# Tuning a minibinder against an MPT63-like protein

The starting design is an 85-residue minibinder that lies along a beta strand of its target, an MPT63-like domain-containing protein from Mycobacteriaceae. All structures here are computed models, and the outcomes are predicted from them rather than measured.

Target sequence: MVLARRLARMGVLPMLTVKTLAKAAGASAAVAIAATFGGLGSAAAQSGDFNALPVDPNLLTDSLAYTAAPFIINPNGQQGVEAKYTHREGGTRSITTTILLYPNEQAAIASLSAAADQVAMPRKVAAAVGANGNLVSGTTLNGTQSTSVLTFNQGNVATTIEFDGPANDPAPEDFVIDLGKKQDTAILDWQGV

Starting design: SEEERKRDKKRLKELKKRLDELAKKLKKFADKYGGTANFDYQSADIDAEVPFPASHLDDAEEYIELKDEFLELFEEFVELRNKYW

The two are predicted to dock like this:
């Protein structure tokens, strides 16, 4: 029971201000359960192989929610991987993870600036993921879907995760951040640090 | 399982409906007393502040009860929504 409430009731304070500041933390319990499904077999700590690098969003959601297309290794001839995951219900949600290796960290950081170009009516927020984490949210350029683009780097590795969904059901921000943090951890393990 | 998924999706709809009702009531208090009420379901952020005069502490008690119910249900809503996104 708040002391300020008692003082207001006694006539000591002329008013009682009720302040609420909260941020809900979602999904972490589901991830703990999913770790029995795939966490032990990841070999991410020993992989120099891009195939093992993308984090499966099914670790964060219903274990059968997403179907992965075959990964694109070295997209456009650049060292890295692109993974596309399509939600099996409705078909309107997708997650695309692009992880690219750059000659140095400054080049990786510079690559992150393009994320806003693919988002209409963008809103940008800093994201506590990797280095230089940033989240740009809005709609696809044709306005038909919600889109959220998370970018960050870890050293010379640049990561972009795009979340496309229905216009009335954008990817939850805490879901986006949670996947990004897991992806950053997988990159750190892949780098041997 | 399909049965768990159906139950959770039904619960998610029920939560959204109740949260919307609570948000309306909480926003009415903010409007009445010149406060703020920001309930961002997308970012999972709640930022609200309502000043209650000492002559209206019964309103403050009602507001606190509704706010506590909202926060409890909001946590469950975020968990279930994320589970099926």
């Amino acid at each position: 029971m708040v002391l300020a409430r008692r003082l207001a009731r006694m006539g000591v304070l002329p008013m009682l201000t009720v302040k609420t500041l909260a941020k809900a933390a979602g999904a972490s319990a589901a991830v703990a359960i999913a770790a029995t499904f795939g966490g032990l077999g990841s070999a991410a700590a020993q992989s120099g192989d891009f195939n093992a690098l993308p984090v499966d969003p099914n670790l964060l959601t219903d274990s059968l929610a997403y179907t992965a297309a075959p990964f694109i290794i070295n997209p456009n001839g650049q060292q890295g991987v692109e993974a596309k995951y399509t939600h099996r219900e409705g078909g309107t949600r997708s997650i695309t993870t692009t992880i690219l290796l750059y000659p140095n960290e400054q080049a990786a950081i510079a690559s992150l600036s393009a994320a806003a170009d693919q988002v209409a009516m963008p809103r940008k927020v800093a994201a506590a993921v990797g280095a230089n984490g940033n989240l740009v949210s809005g709609t696809t350029l044709n306005g038909t879907q919600s889109t959220s683009v998370l970018t960050f780097n870890q050293g010379n590795v640049a990561t972009t995760i795009e979340f496309d969904g229905p216009a009335n059901d954008p990817a939850p921000e805490d879901f986006v951040i949670d996947l990004g943090k897991k992806q950053d951890t997988a990159i750190l393990d892949w780098q041997g640090v | 399982s399909e049965e768990e998924r159906k139950r959770d999706k039904k619960r998610l709809k029920e939560l959204k409906k109740r949260l919307d009702e609570l948000a309306k009531k909480l926003k009415k208090f903010a409007d009445k007393y010149g406060g703020t009420a920001n309930f961002d379901y997308q970012s999972a952020d709640i930022d609200a502040e309502v000043p209650f005069p000492a002559s209206h502490l019964d309103d403050a008690e009602e507001y606190i009860e509704l706010k506590d119910e909202f926060l409890e249900l909001f946590e469950e809503f975020v968990e279930l929504r994320n589970k099926y996104w």

The binder's second strand, A44 to F52, pairs antiparallel with target L16 to A24 through backbone hydrogen bonds. Its second helix packs along the same stretch, its first helix forms salt bridges to target D62 and E89, and its terminal W85 nestles among target residues including I95, F163, P172 and F175.

Each step mutates the parent, the best design so far, and is compared with it. Mutations always refer to the binder.

## Step 1: Q42->G + K67->L

Loop residue Q42 rests on target P170 and hydrogen bonds to the backbone of target A171. K67, in the second helix, lies against target V18 and T20.

The variant ranks lower and is set aside. G42 makes a backbone hydrogen bond with target E173, but L67 only grazes the target strand. Binder E61 loses its salt bridge to target R9, and W85 its hydrogen bond to target H87. Reduced packing at either mutated site could be responsible.

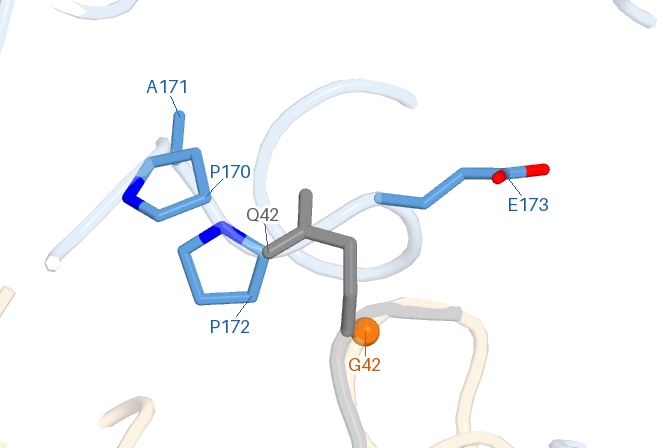
Q42->G, with the old side chain in gray, the new residue in orange and target P170 to E173 in blue. Only one of the repeated predictions is pictured each time, with dashes for its possible hydrogen bonds; the description keeps to bonds found in a majority of the models.

## Step 2: I46->S

I46, in the pairing strand, bonds through its backbone to target A22.

Predicted affinity is lower, and the model finds no reliable placement for the binder. Serine can make the same backbone bonds, so the loss may lie in isoleucine's hydrophobic bulk and strong preference for strands.

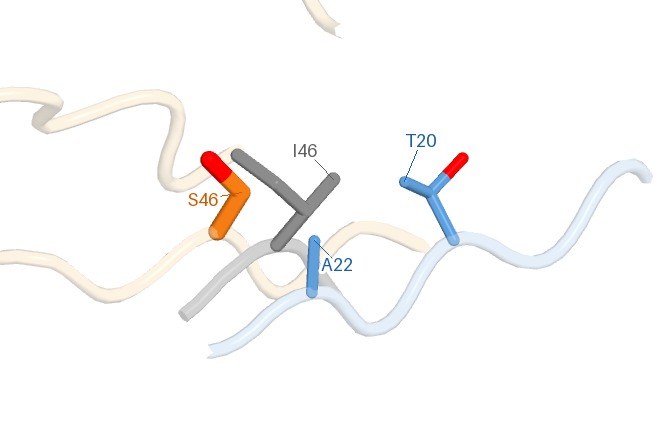
I46->S beside target T20 and A22.

## Step 3: L57->T

Near the start of the second helix, L57 contacts target A8, R9 and L16.

The mutation is predicted to destabilize the complex, and the binding geometry becomes uncertain. Threonine is shorter, more polar and less suited to a helix, so it probably covers this patch poorly.

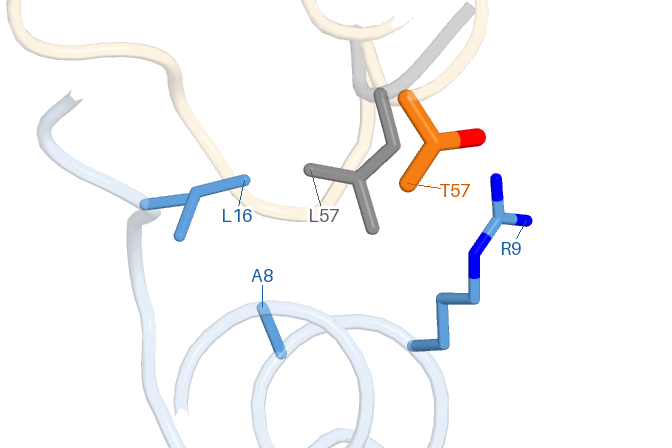
L57->T overlaid on the parent's pose, with target A8, R9 and L16.

## Step 4: F52->V + W85->R

F52 pairs with the backbone of target L16 and leans on target V18. W85 fills the largely hydrophobic pocket around target I95, F163 and F175.

This variant ranks far worse, with no dependable docked structure. Putting a charge into the tryptophan pocket is a likely cause, although the smaller side chain at position 52 may contribute.

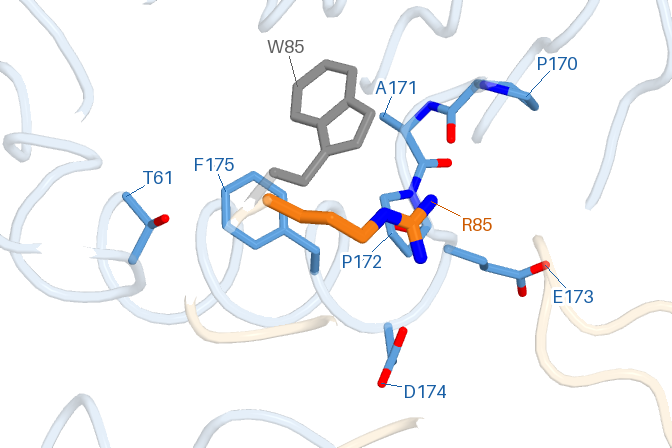
W85->R superimposed on the parent's pose, with target T61 and P170 to F175.

## Step 5: E49->P

E49 sits midway along the pairing strand, against target T17 and K19.

The proline variant ranks lower and cannot be placed with confidence. Proline lacks an amide hydrogen and restricts backbone angles, which probably distorts the strand.

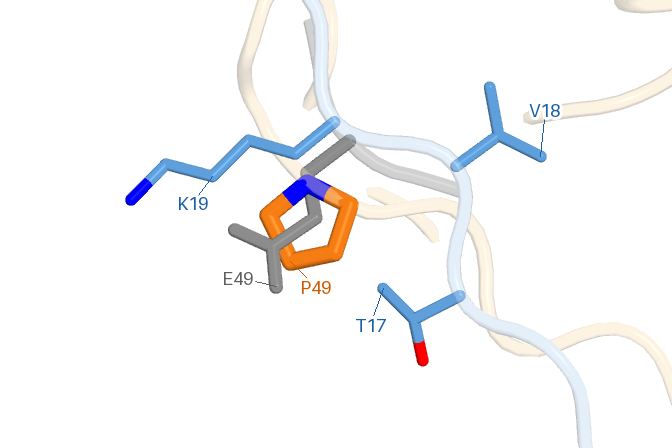
E49->P laid onto the parent's pose, beside target T17, V18 and K19.

## Step 6: Y84->Q

At the end of the second helix, Y84 rests against target D62.

Predicted affinity is about the same, so the parent stays. Q84 brushes target H87 and R93, while binder K83 loses its backbone bonds to target T61 and D62, and binder A54 its packing against target P14. Neither the ring nor these contacts seem essential.

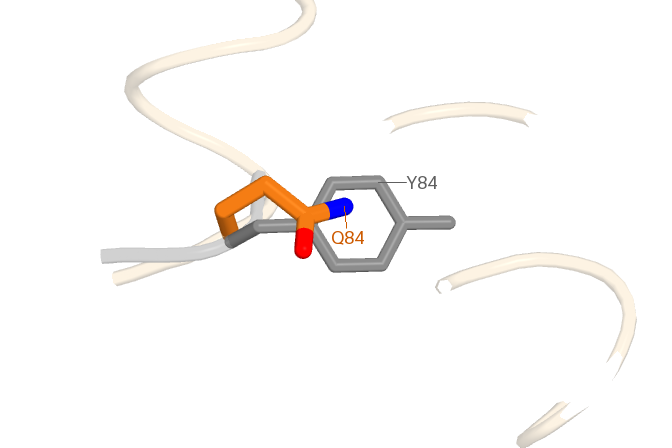
Y84->Q with the parent laid onto the new pose and no target residue near enough to draw.

## Step 7: R5->K

Binder R5, in the first helix, forms salt bridges with target D62 and E89, close to the like charge of target R88.

The ranking hardly moves, and arginine is retained. K5 keeps only the bridge to E89. A positive charge may be enough here, or less repulsion from R88 may offset the lost bridge.

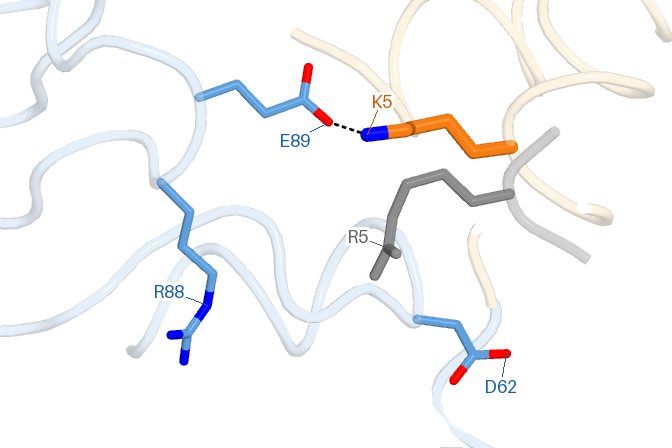
R5->K among target D62, R88 and E89.

## Step 8: Q42->I + P51->Y

Q42 touches target P170 and A171, while P51, in the pairing strand, lies against target M15.

The pair ranks level with the parent and is not kept. I42 has no lasting contact, and Y51 rests on target T17. Unless tyrosine compensates for their loss, the glutamine's contacts appear dispensable.

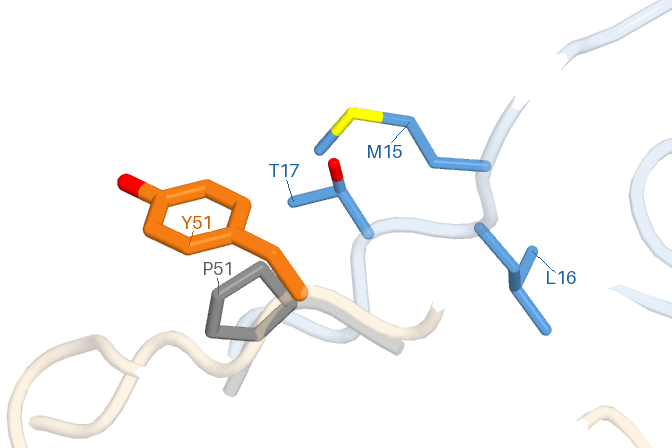
P51->Y alongside target M15, L16 and T17.

## Step 9: A44->S

A44 begins the pairing strand, both packing against target A24 and bonding to its backbone.

Predicted affinity is essentially unchanged, and alanine stays. S44 holds no steady contact, while binder F74 gains one with target K23. This end of the strand seems to tolerate some loosening.

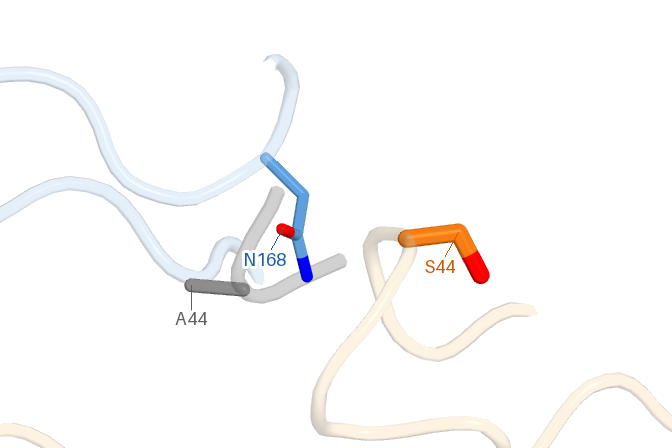
A44->S near target N168, with the parent laid onto the new pose.

## Step 10: K67->Y

K67 stretches from the second helix across target V18 and T20.

Tyrosine is predicted to destabilize the complex, and no trustworthy pose emerges. Lysine's slender, flexible chain may fit where a rigid ring cannot. That would also suit the leucine result in step 1, though a second mutation was present there.

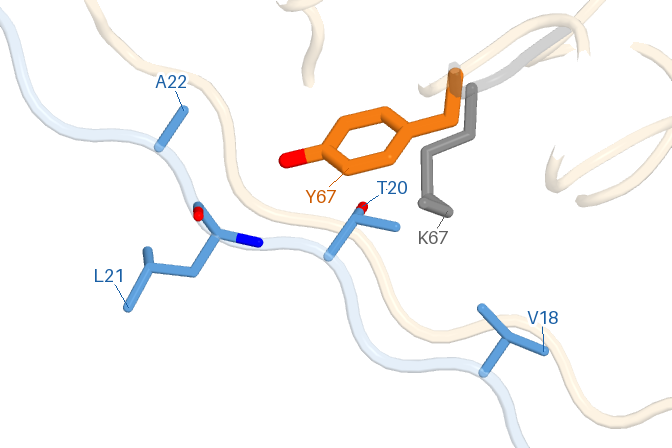
K67->Y facing target V18, T20, L21 and A22.

## Step 11: S43->I + A44->S

Loop residue S43 hydrogen bonds through its backbone to target K23, and A44 pairs with target A24.

The variant ranks about the same, leaving the parent in place. I43 skims target E173, S44 lies against target A24, and binder I64 picks up target M1. As in step 9, the junction of loop and strand looks permissive.

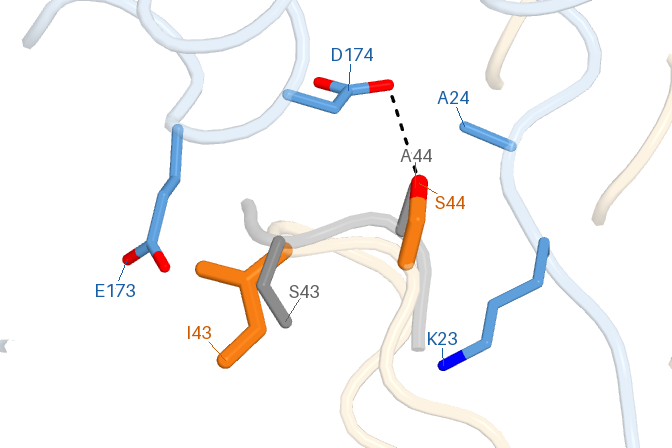
S43->I + A44->S with target K23, A24, E173 and D174.

## Step 12: Q42->S + L57->Y

Q42 meets the target loop at P170 and A171, and L57 covers target A8, R9 and L16.

Predicted affinity is lower, and the binder's position is unresolved. Since position 42 accepts isoleucine in step 8, suspicion falls on Y57, although this step does not isolate it. The leucine site may find tyrosine too large, just as it may find threonine too small.

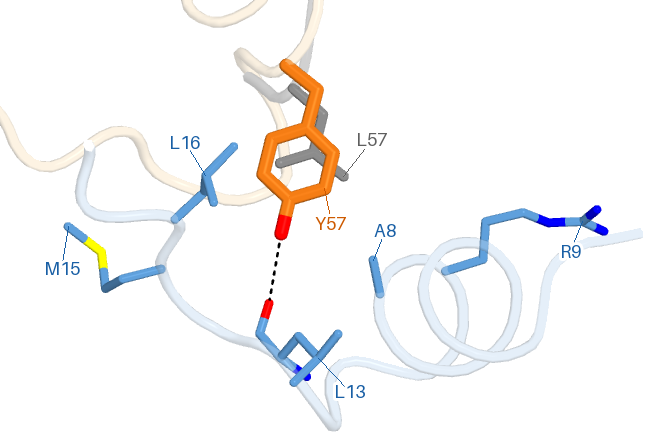
L57->Y near target A8, R9, L13, M15 and L16.

## Step 13: Q42->Y + N82->H

Q42 lies on target P170. N82, late in the second helix, touches target P172 and hydrogen bonds to target D174.

There is no clear change in rank, and neither mutation is kept. Y42 spreads over target N168 to P170, H82 contacts target D174 and F175, and binder R81 gains a salt bridge to target D169. The new contacts may simply balance the hydrogen bonds given up.

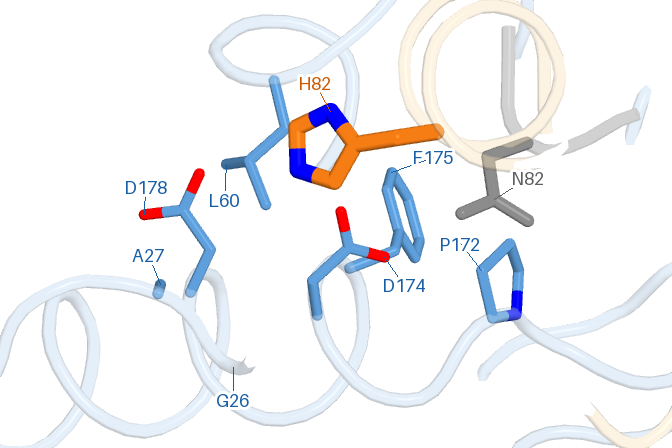
N82->H with nearby target residues including P172, D174, F175 and D178.

## Step 14: V50->I + A54->I

V50 pairs with the backbone of target V18. A54, in the following loop, bonds to the backbone of target P14 and packs against that residue.

The double mutant ranks worse, and its pose is too uncertain to read contacts from. Both side chains grow, so crowding at either site is plausible.

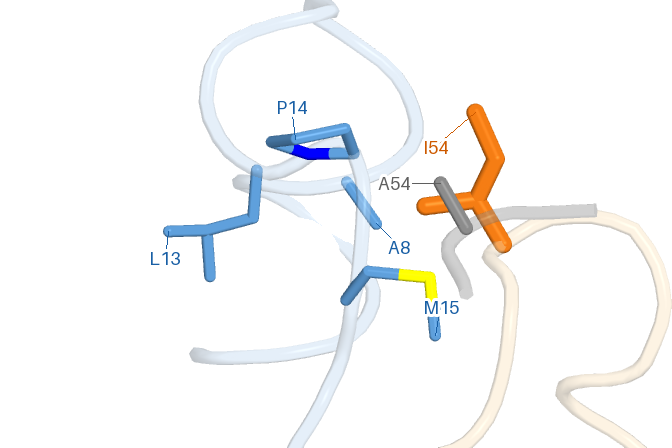
A54->I beside target A8, L13, P14 and M15.

## Step 15: E75->F + R81->Y

Both positions are in the second helix. E75 only just reaches target A24, whereas R81 touches target P172 and forms a salt bridge with target D174.

Predicted affinity stays near that of the parent, which is retained. F75 grazes target A22, and Y81 meets target S63, A65 and H87. Binder R5 switches its salt bridge from target D62 to D174, and binder K9 loses target E89. The interface appears to rearrange without net benefit.

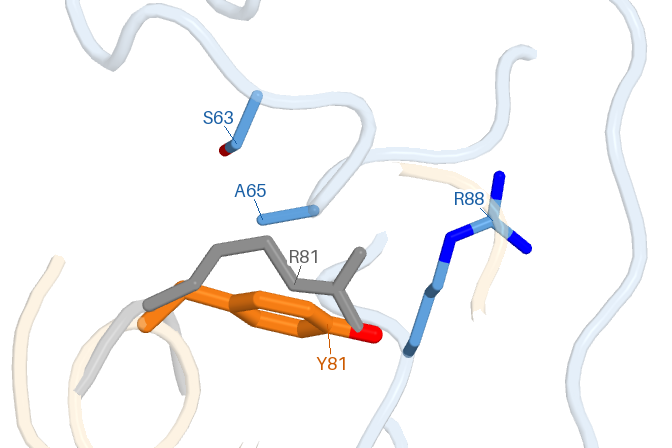
R81->Y near target S63, A65 and R88, with the parent laid onto the new pose.

## Step 16: E75->K

E75 lies at the edge of the interface, in marginal contact with target A24.

The charge reversal ranks higher, and this variant becomes the parent. Contacts do not explain the result: K75 has no steady partner, and backbone bonds from binder K83 to target D62 and from W85 to target H87 disappear. Lysine might ease repulsion within this acidic helix or toward acidic target residues, more than the neutral phenylalanine of step 15 can.

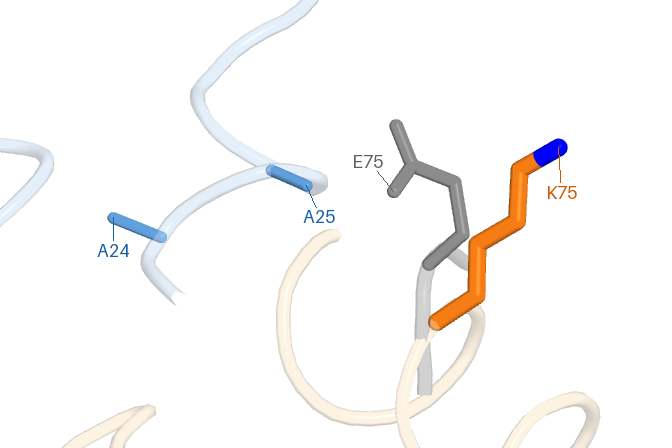
E75->K near target A24 and A25.

## Step 17: A48->L + N82->Y

In the parent, which now carries K75, A48 pairs with the backbone of target T20. N82 touches target P172 and hydrogen bonds to target D174.

Predicted affinity is far higher, and both mutations are carried forward. L48 keeps the backbone pairing. Y82 packs against target G26, A27, D174 and F175 and hydrogen bonds to target D178. Elsewhere, binder D40 gains a salt bridge to target R123 and Q42 a hydrogen bond to target S148, while binder I46 and F74 lose their packing against target A22.

Tyrosine seems to bridge a target loop and helix that asparagine and histidine are too short to span. Leucine, a better strand former than alanine, may also steady the pairing, so neither mutation can take the credit alone.

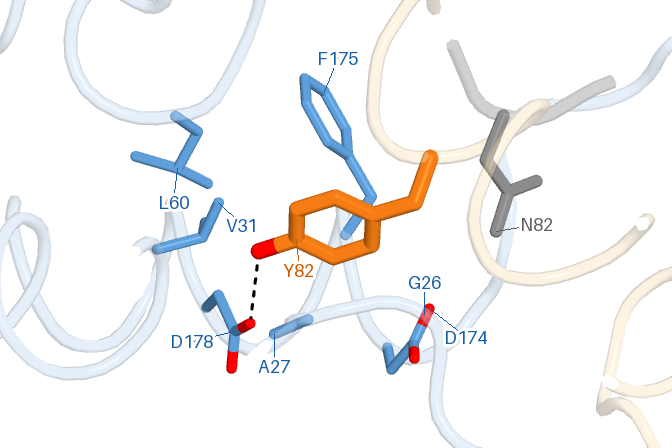
N82->Y with nearby target residues including G26, A27, D174, F175 and D178.

## The resulting design

The best design carries A48->L + E75->K + N82->Y. It ranks far better than the start, and its interface is modeled with confidence.

Final sequence: SEEERKRDKKRLKELKKRLDELAKKLKKFADKYGGTANFDYQSADIDLEVPFPASHLDDAEEYIELKDEFLELFKEFVELRYKYW

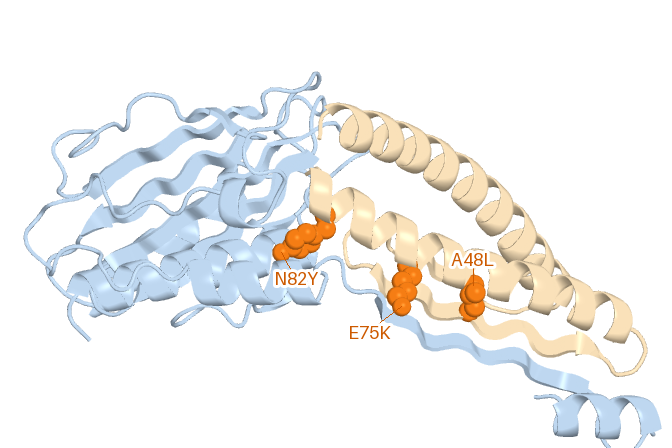
The final complex, with the target in pale blue, the binder in pale orange and the mutated side chains as orange spheres.

## What this target wants from a binder

The predictions favor a regular binder strand from position 44 to 52, paired with target L16 to A24. Strand-forming hydrophobic residues suit it, with I46, L48, V50 and F52 in the best design. Beside it, the helix does best with a medium-sized hydrophobe, leucine, at 57 and a long, flexible lysine at 67.

Toward the C terminus, the models favor a positive charge at 75, a tyrosine at 82 that both packs and hydrogen bonds (tested only together with L48), and tryptophan at 85 in the hydrophobic pocket. Binder positions 5, 42 to 44, 51, 81 and 84 each accept some change without predicted gain.

The predictions argue against serine at 46, proline at 49, threonine at 57 and tyrosine at 67. On the less direct evidence of paired mutations, they also disfavor tyrosine at 57, added bulk at 50 and 54, Q42->G + K67->L and, most strongly, F52->V + W85->R.